Shaping an antibody against a TRASH domain-containing protein

A site that mixes charged side chains, aromatic rings and exposed backbone poses a chemical problem: a binder must cover the nonpolar patches while compensating each polar group for the water it loses. Here the site lies largely on the strands of a TRASH domain-containing protein from Bacillota, and the binder is an antibody Fv. All structures and binding outcomes below are computed, not measured.

Target: MKLQEVDSSTSYHSGYGAGSGEVIREEYKCPCGNGKVIYEKDDIPGFKETNIYSTCKECDEKFEFGRGTAKEKK

Starting antibody: VH: EVQLVESGGGLVQPGGSLRLSCATSGYYLSGFALHWMRQAPGKGLEWVAGIKIYEGIISYADSVKGRFTISVDKSKNTLYLQMNSLRAEDTAVYYCARLIRPFLEYPEHNRDVWGQGTLVTVSS VL: DIQMTQSPSSLSASVGDRVTITCRASQDISYFLNWYQQKPGKAPKLLIYYADRLESGVPSRFSGSGSGTDYTLTISSLQPEDFATYYCQQRSDDKITFGAGTKVEIK

Structure prediction before any mutation:
Amino acid sequence: MKLQEVDSSTSYHSGYGAGSGEVIREEYKCPCGNGKVIYEKDDIPGFKETNIYSTCKECDEKFEFGRGTAKEKK
Amino acid sequence: EVQLVESGGGLVQPGGSLRLSCATSGYYLSGFALHWMRQAPGKGLEWVAGIKIYEGIISYADSVKGRFTISVDKSKNTLYLQMNSLRAEDTAVYYCARLIRPFLEYPEHNRDVWGQGTLVTVSS
Amino acid sequence: DIQMTQSPSSLSASVGDRVTITCRASQDISYFLNWYQQKPGKAPKLLIYYADRLESGVPSRFSGSGSGTDYTLTISSLQPEDFATYYCQQRSDDKITFGAGTKVEIK
């Protein structure tokens, strides 16, 4: 399913000596509506990694999350 | 709250195989990088393998490449380490871990989390 | 692969002492350096990440510093619960490397 985006931001990180890059954050309403699904990506030279998680324990246990998407676990 | 629990350790002969499991709870596996570490008795920490689940990137220490396979079952929220062609030097406590991100914005969900470990003994 | 040279391998100290542990990387790791504490029979506990950032719940007597290839963990006033083994960990590439460890013992 597609999730409703409720906030987004991009901030710049100078990277102490690796060069500058971006930290991307997007918030979505979770499937049950009681919490959020968070997409965070570090896009900085020397460190590129993505976090996707929910602030809702019930939805964390029931769904797999993508960037703005949710799929029921079977 | 995030928890990691290893299982599947035991005694195995050289050349044998063993599969370790890391059950995760309190978060959604497909969104994080996960790692296996190990520590031989009386020795230091050694990284074994890692997976960036979202990016689909897998990495191994040279000492285990070709013998060990890291994998994830997203539906069961479980990380695995398949260990084949085991050697005496693979004897260790094995930990699974989710490591902290360096650019921490929301500390309640970006924590360094290790399991309690599971012992693998490779002995003839 | 990035090699981490940690020193000293062990040290003896008294409660209240200032303790300094160093790690040198074989190449620039751009602050992607963490410090762990480990007590016997327990999993490692993160103290410092990204060279100088204190993990939640870690006492302020722990601090990290450094840049490039040279990084330092400092304990400003050693406490009884700080007798443990300390490890640095680099994360500046897809592979992770730990230092060999520093055992801090009672003098």

Numbering runs sequentially along each chain, without an antibody scheme. Antibody residues are marked heavy-chain or light-chain; unmarked residues are the target's. Each round is compared with the reference, the best design so far.

Round 1 makes the replacements heavy-chain P102V and light-chain S30W, which are predicted to leave binding about as tight as before. Valine rests against F47 just as proline does. Tryptophan trades serine's contact with A18 for Y16 and G17, hydrogen bonding to the Y16 backbone, but light-chain F32 leaves G46 and F47. Gains and losses may cancel, and the starting design remains the reference.

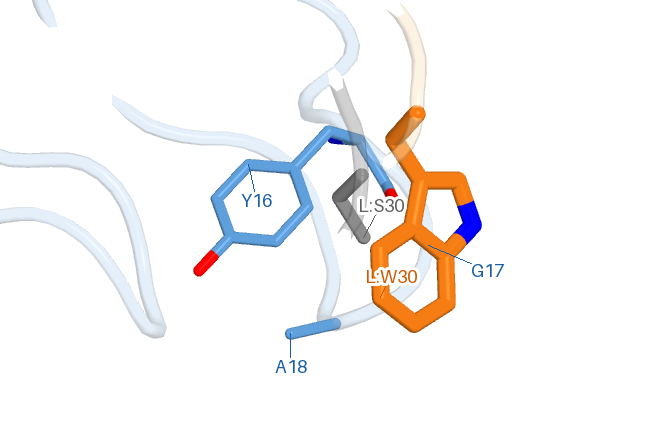
Light-chain S30W near Y16, G17 and A18, with the old side chain gray, the new one orange and target residues blue. These views use one predicted model apiece and draw its polar contacts as dashes; a bond that most other predictions lack is treated as absent in the text.

Round 2 brings heavy-chain F32Y and heavy-chain E55D: predicted binding goes up. Tyrosine keeps the ring's contact with Y53, though not with N51. The shorter aspartate preserves hydrogen bonds to the side chain and backbone of T50 and now lies against that residue, suggesting a closer fit. Elsewhere, heavy-chain K74 gains a salt bridge to E64. Both replacements carry forward.

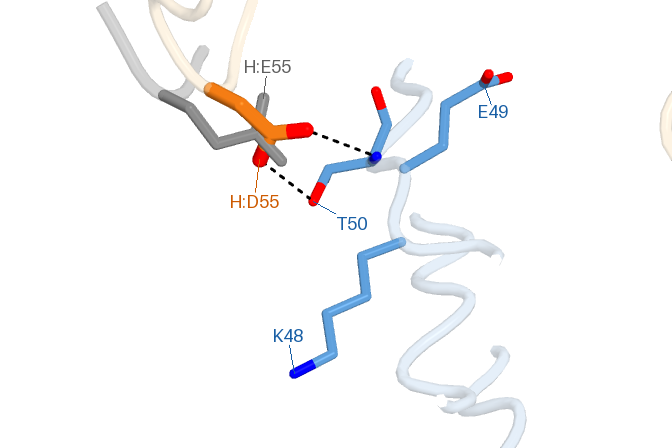
Heavy-chain E55D beside target K48, E49 and T50.

Introduced into the reference in round 3, heavy-chain D55Y and heavy-chain F103Q produce a large loss in predicted binding. The variant cannot be placed reliably on the target, so only the old contacts guide us. Aspartate's hydrogen bonds to T50 may be missed, and polar glutamine may poorly replace a ring lying against H13, V23 and I44. Neither is kept.

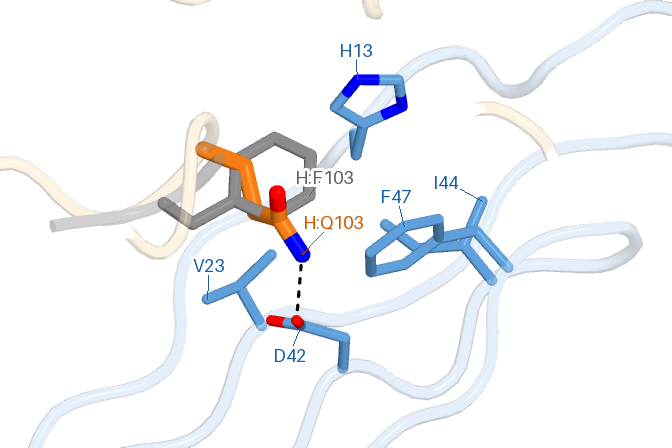
Heavy-chain F103Q among target H13, V23, I44 and F47.

In round 4, heavy-chain Y27R and heavy-chain H109Y are expected to leave the antibody binding more tightly. Where tyrosine only grazes D60, arginine forms a salt bridge with it. The new tyrosine retains histidine's contacts with Y53 and T55, while heavy-chain Y106 and heavy-chain N110 also close around Y53. Charge pairing, fuller packing or both could be responsible, and the pair joins the reference.

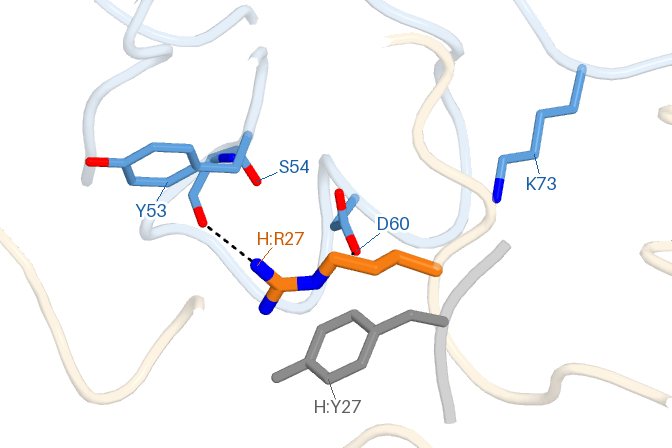
Heavy-chain Y27R near target D60 and K73, with the old antibody laid onto the new pose.

Round 5 tries heavy-chain Y106H and light-chain D93S: modelled binding goes down sharply. Tyrosine hydrogen bonds to E27 and K36 and lies against I38 and Y53, whereas the smaller histidine merely brushes R25. Serine loses the hydrogen bonds that the aspartate residue makes with the G46 and K48 backbones. Two loops lose contacts at once, so the blame cannot be divided. The reference stands.

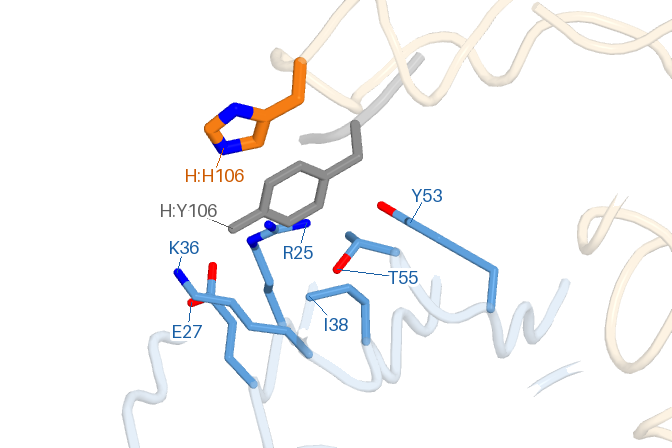
Heavy-chain Y106H with target R25, E27, K36, I38 and Y53.

Placed in the reference in round 6, heavy-chain Y54F and heavy-chain Y106H produce a large computed loss in binding. Phenylalanine keeps T50 and I52 and adds Y39. Histidine now hydrogen bonds to R25 but again gives up tyrosine's wider reach. Its presence in two steep losses makes it the likelier cause, although it is never tested alone. Both are dropped.

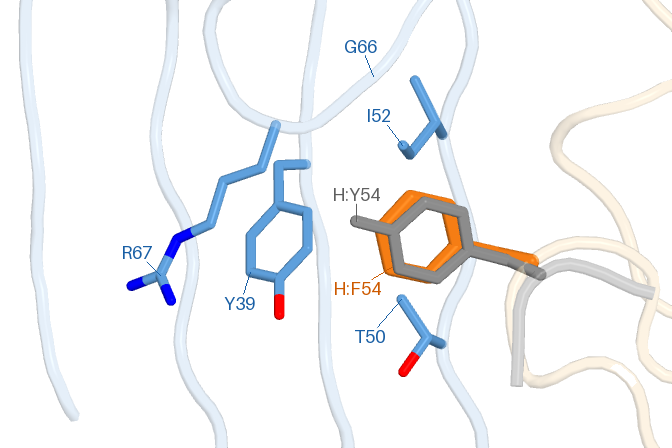
Heavy-chain Y54F beside target Y39, T50 and I52.

In round 7, heavy-chain K52Q and heavy-chain L104S are predicted to tighten binding. Glutamine, like lysine, hydrogen bonds to the K48 backbone and touches E49. Leucine has no stable target contact, but serine hydrogen bonds to E40 and Y53, and the neighbouring heavy-chain E105 backbone also reaches E40. A small hydroxyl side chain plausibly suits this polar spot, though its share is not isolated. Both carry forward.

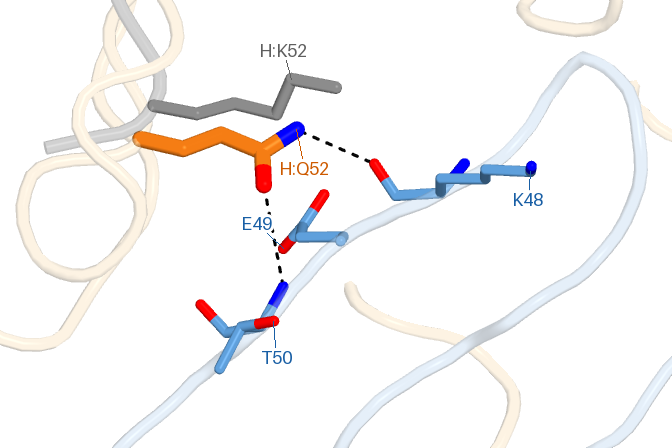
Heavy-chain K52Q beside target K48, E49 and T50.

Round 8 tests heavy-chain Y32F alone: predicted binding goes down. Both rings touch N51 and Y53 in this comparison, so their direct contacts do not explain the loss; farther away, heavy-chain P102 parts from F47. Still, this single reversal shows that the predictions prefer the ring with its hydroxyl, and tyrosine stays.

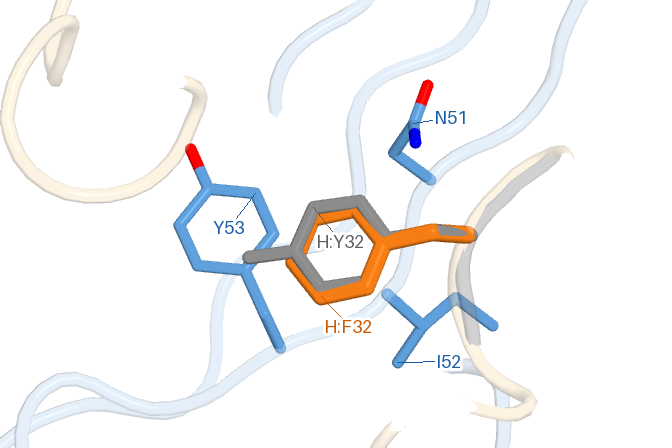
Heavy-chain Y32F against target N51, I52 and Y53.

Introduced alone in round 9, light-chain D93G produces a gain in predicted binding. In the current reference aspartate only skims G46, whereas glycine makes a backbone-to-backbone hydrogen bond with it. Aspartate makes that bond in an earlier reference, so glycine's flexibility may simply make it easier to form. The heavy-chain S75 backbone also gains a hydrogen bond to E64. Glycine joins the reference.

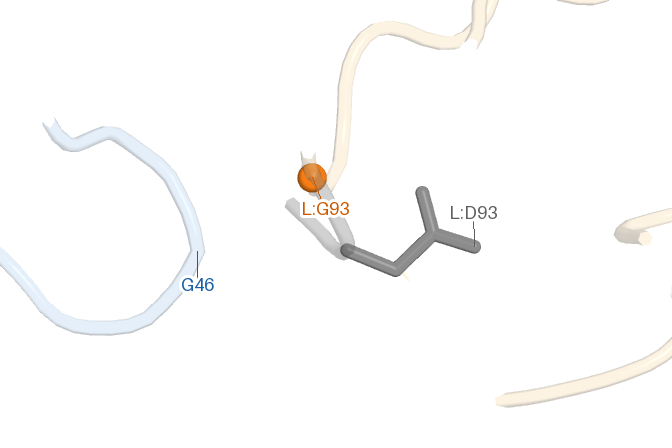
Light-chain D93G next to target G46.

In round 10, heavy-chain L34M and heavy-chain E105R are expected to leave the antibody binding less tightly. Neither leucine nor methionine steadily touches the target. Arginine exchanges glutamate's salt bridge with R25 for bridges to D7 and E27 and a hydrogen bond to S9. Yet it remains against R25, which heavy-chain R101 now also approaches, so crowded positive charge may outweigh the new pairs. Neither replacement is kept.

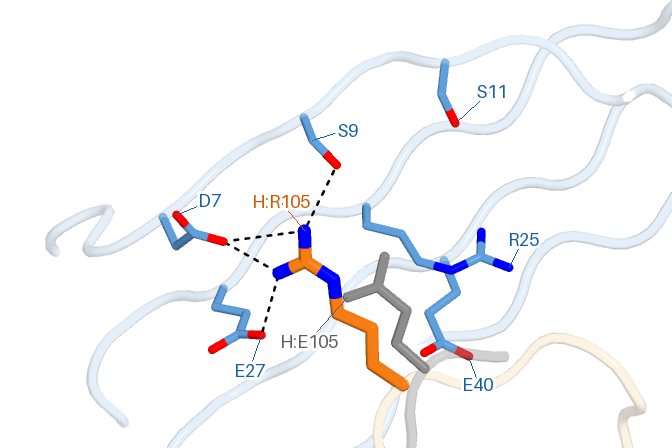
Heavy-chain E105R among target D7, S9, R25 and E27.

Round 11 combines heavy-chain Y28S with heavy-chain E105R: computed binding goes down. Arginine makes the same exchange of partners as before. Serine still touches D60 but lacks tyrosine's packing against E64 and F65 and its hydrogen bond to the F65 backbone. Suspicion of arginine grows, though the missing ring offers another explanation. The reference is unchanged.

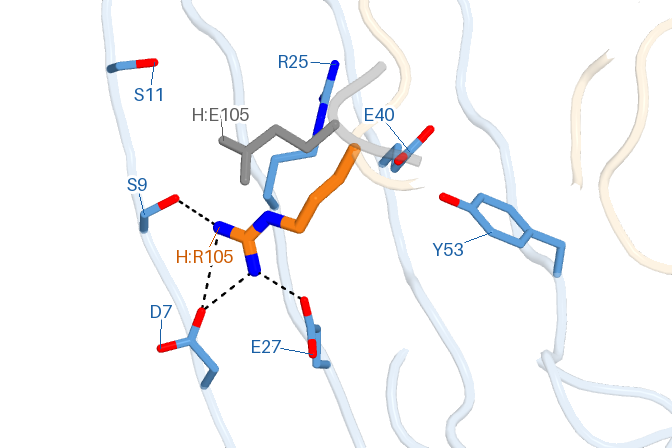
Heavy-chain E105R with target D7, R25, E27, E40 and Y53.

Added to the reference in round 12, heavy-chain A33V and light-chain F32L produce a large predicted loss in binding. Valine still touches E49 but loses alanine's backbone hydrogen bond to N51, perhaps because its branched side chain needs more room. Leucine keeps F47 but, unlike the flat ring, does not cover G46. Both are discarded.

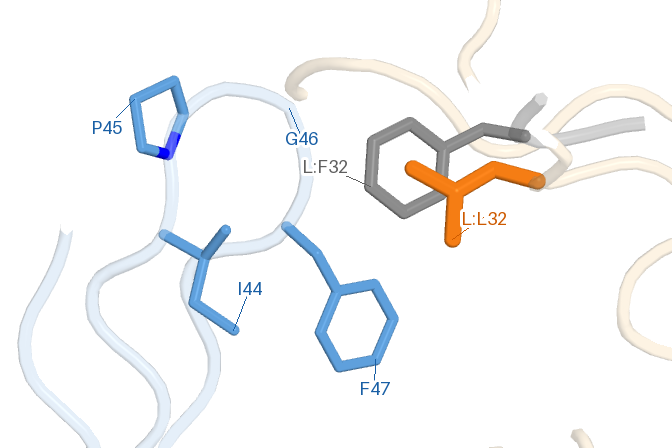
Light-chain F32L beside target I44, P45, G46 and F47.

In round 13, heavy-chain R27Y and light-chain G93T are predicted to leave binding much weaker. Arginine, which now lies against K57, gives way to a tyrosine with no lasting contact, and neighbouring heavy-chain Y28 loses its hydrogen bonds to D60 and F65. Threonine forfeits glycine's backbone bond to G46, consistent with a position that favors flexibility. Either change could be costly, and neither is retained.

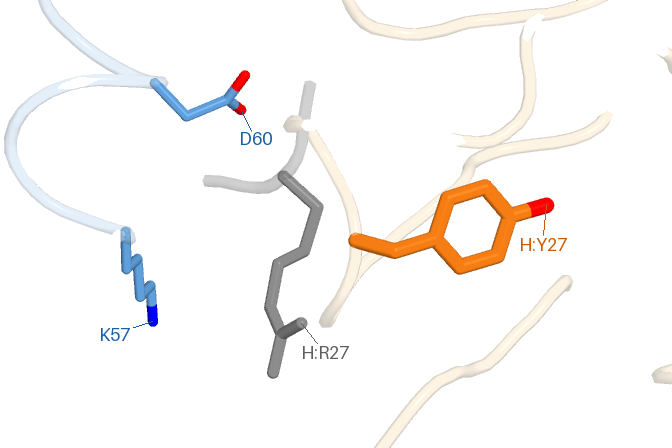
Heavy-chain R27Y near target K57 and D60.

Round 14 pairs heavy-chain G31F with heavy-chain E105W: modelled binding falls steeply. Phenylalanine touches I52 and F65 but loses glycine's backbone hydrogen bond to I52. Tryptophan spreads over S8, S9 and R25 through E27, without glutamate's salt bridge to R25. Broader contact apparently does not repay the loss of well-placed polar bonds. The reference holds.

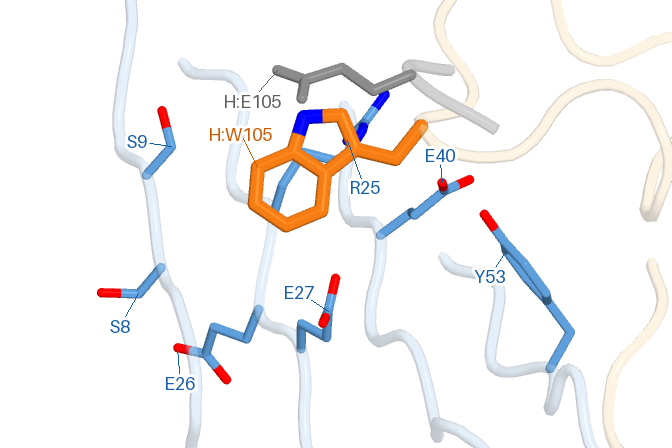
Heavy-chain E105W over target S8, S9, R25, E26 and E27.

Introduced in round 15, heavy-chain Y106R and light-chain Y31G produce a large loss in computed binding. The heavy-chain tyrosine hydrogen bonds to R25 and E27 and covers I38 and E40; arginine makes only glancing contacts despite the acids nearby. Glycine, meanwhile, abandons Y16. Losing either ring could account for the result, and both replacements are dropped.

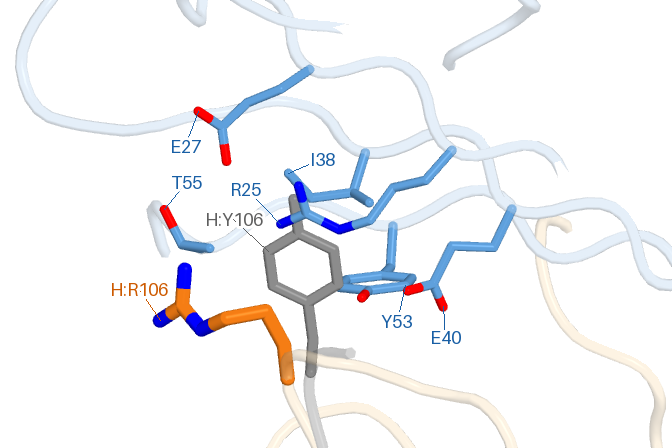
Heavy-chain Y106R among target R25, E27, I38, E40 and Y53.

The best design overall is the reference from round 9. Its heavy chain carries Y27R, F32Y, K52Q, E55D, L104S and H109Y, and its light chain carries D93G. It is predicted to bind far better than the start, with a confidently modelled interface.

Final antibody: VH: EVQLVESGGGLVQPGGSLRLSCATSGRYLSGYALHWMRQAPGKGLEWVAGIQIYDGIISYADSVKGRFTISVDKSKNTLYLQMNSLRAEDTAVYYCARLIRPFSEYPEYNRDVWGQGTLVTVSS VL: DIQMTQSPSSLSASVGDRVTITCRASQDISYFLNWYQQKPGKAPKLLIYYADRLESGVPSRFSGSGSGTDYTLTISSLQPEDFATYYCQQRSGDKITFGAGTKVEIK

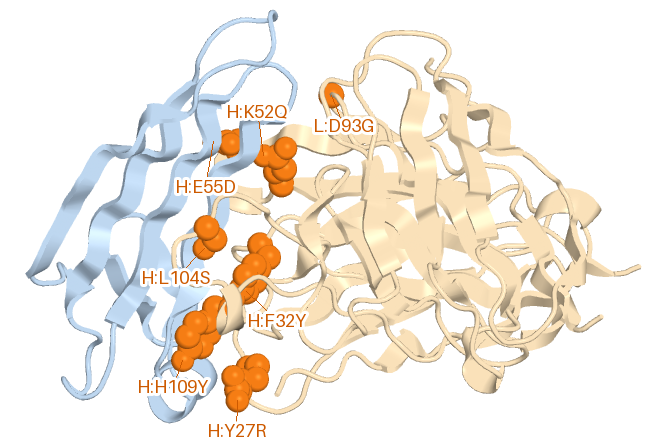
The final complex, with the target pale blue, the antibody pale orange and side chains that differ from the start as orange spheres.

For this target, the predictions favor aromatic packing around close polar bonds. The cleanest evidence supports heavy-chain Y32 against Y53 and light-chain G93 at the G46 backbone. The rest is inferred from paired replacements. Rings appear to suit heavy-chain Y28 at F65, heavy-chain F103 at V23 and I44, heavy-chain Y109 at Y53, and light-chain F32 at G46 and F47. Heavy-chain Y106 supplies both a ring for I38 and a hydrogen bond for E27.

Among polar residues, the predictions favor acidic heavy-chain E105 opposite R25, small heavy-chain S104 at E40, and heavy-chain R27 near K57 and D60. Heavy-chain Q52 and heavy-chain D55 hydrogen bond to K48 and T50. Salt bridges from heavy-chain R101 to E40 and D42, and from light-chain R91 to E49, appear in both the starting and final designs but are untested. The predictions argue against more positive charge beside R25, against stripping the contacting rings, and against bulk at heavy-chain G31, heavy-chain A33 and light-chain G93, where the antibody's own backbone reaches the target.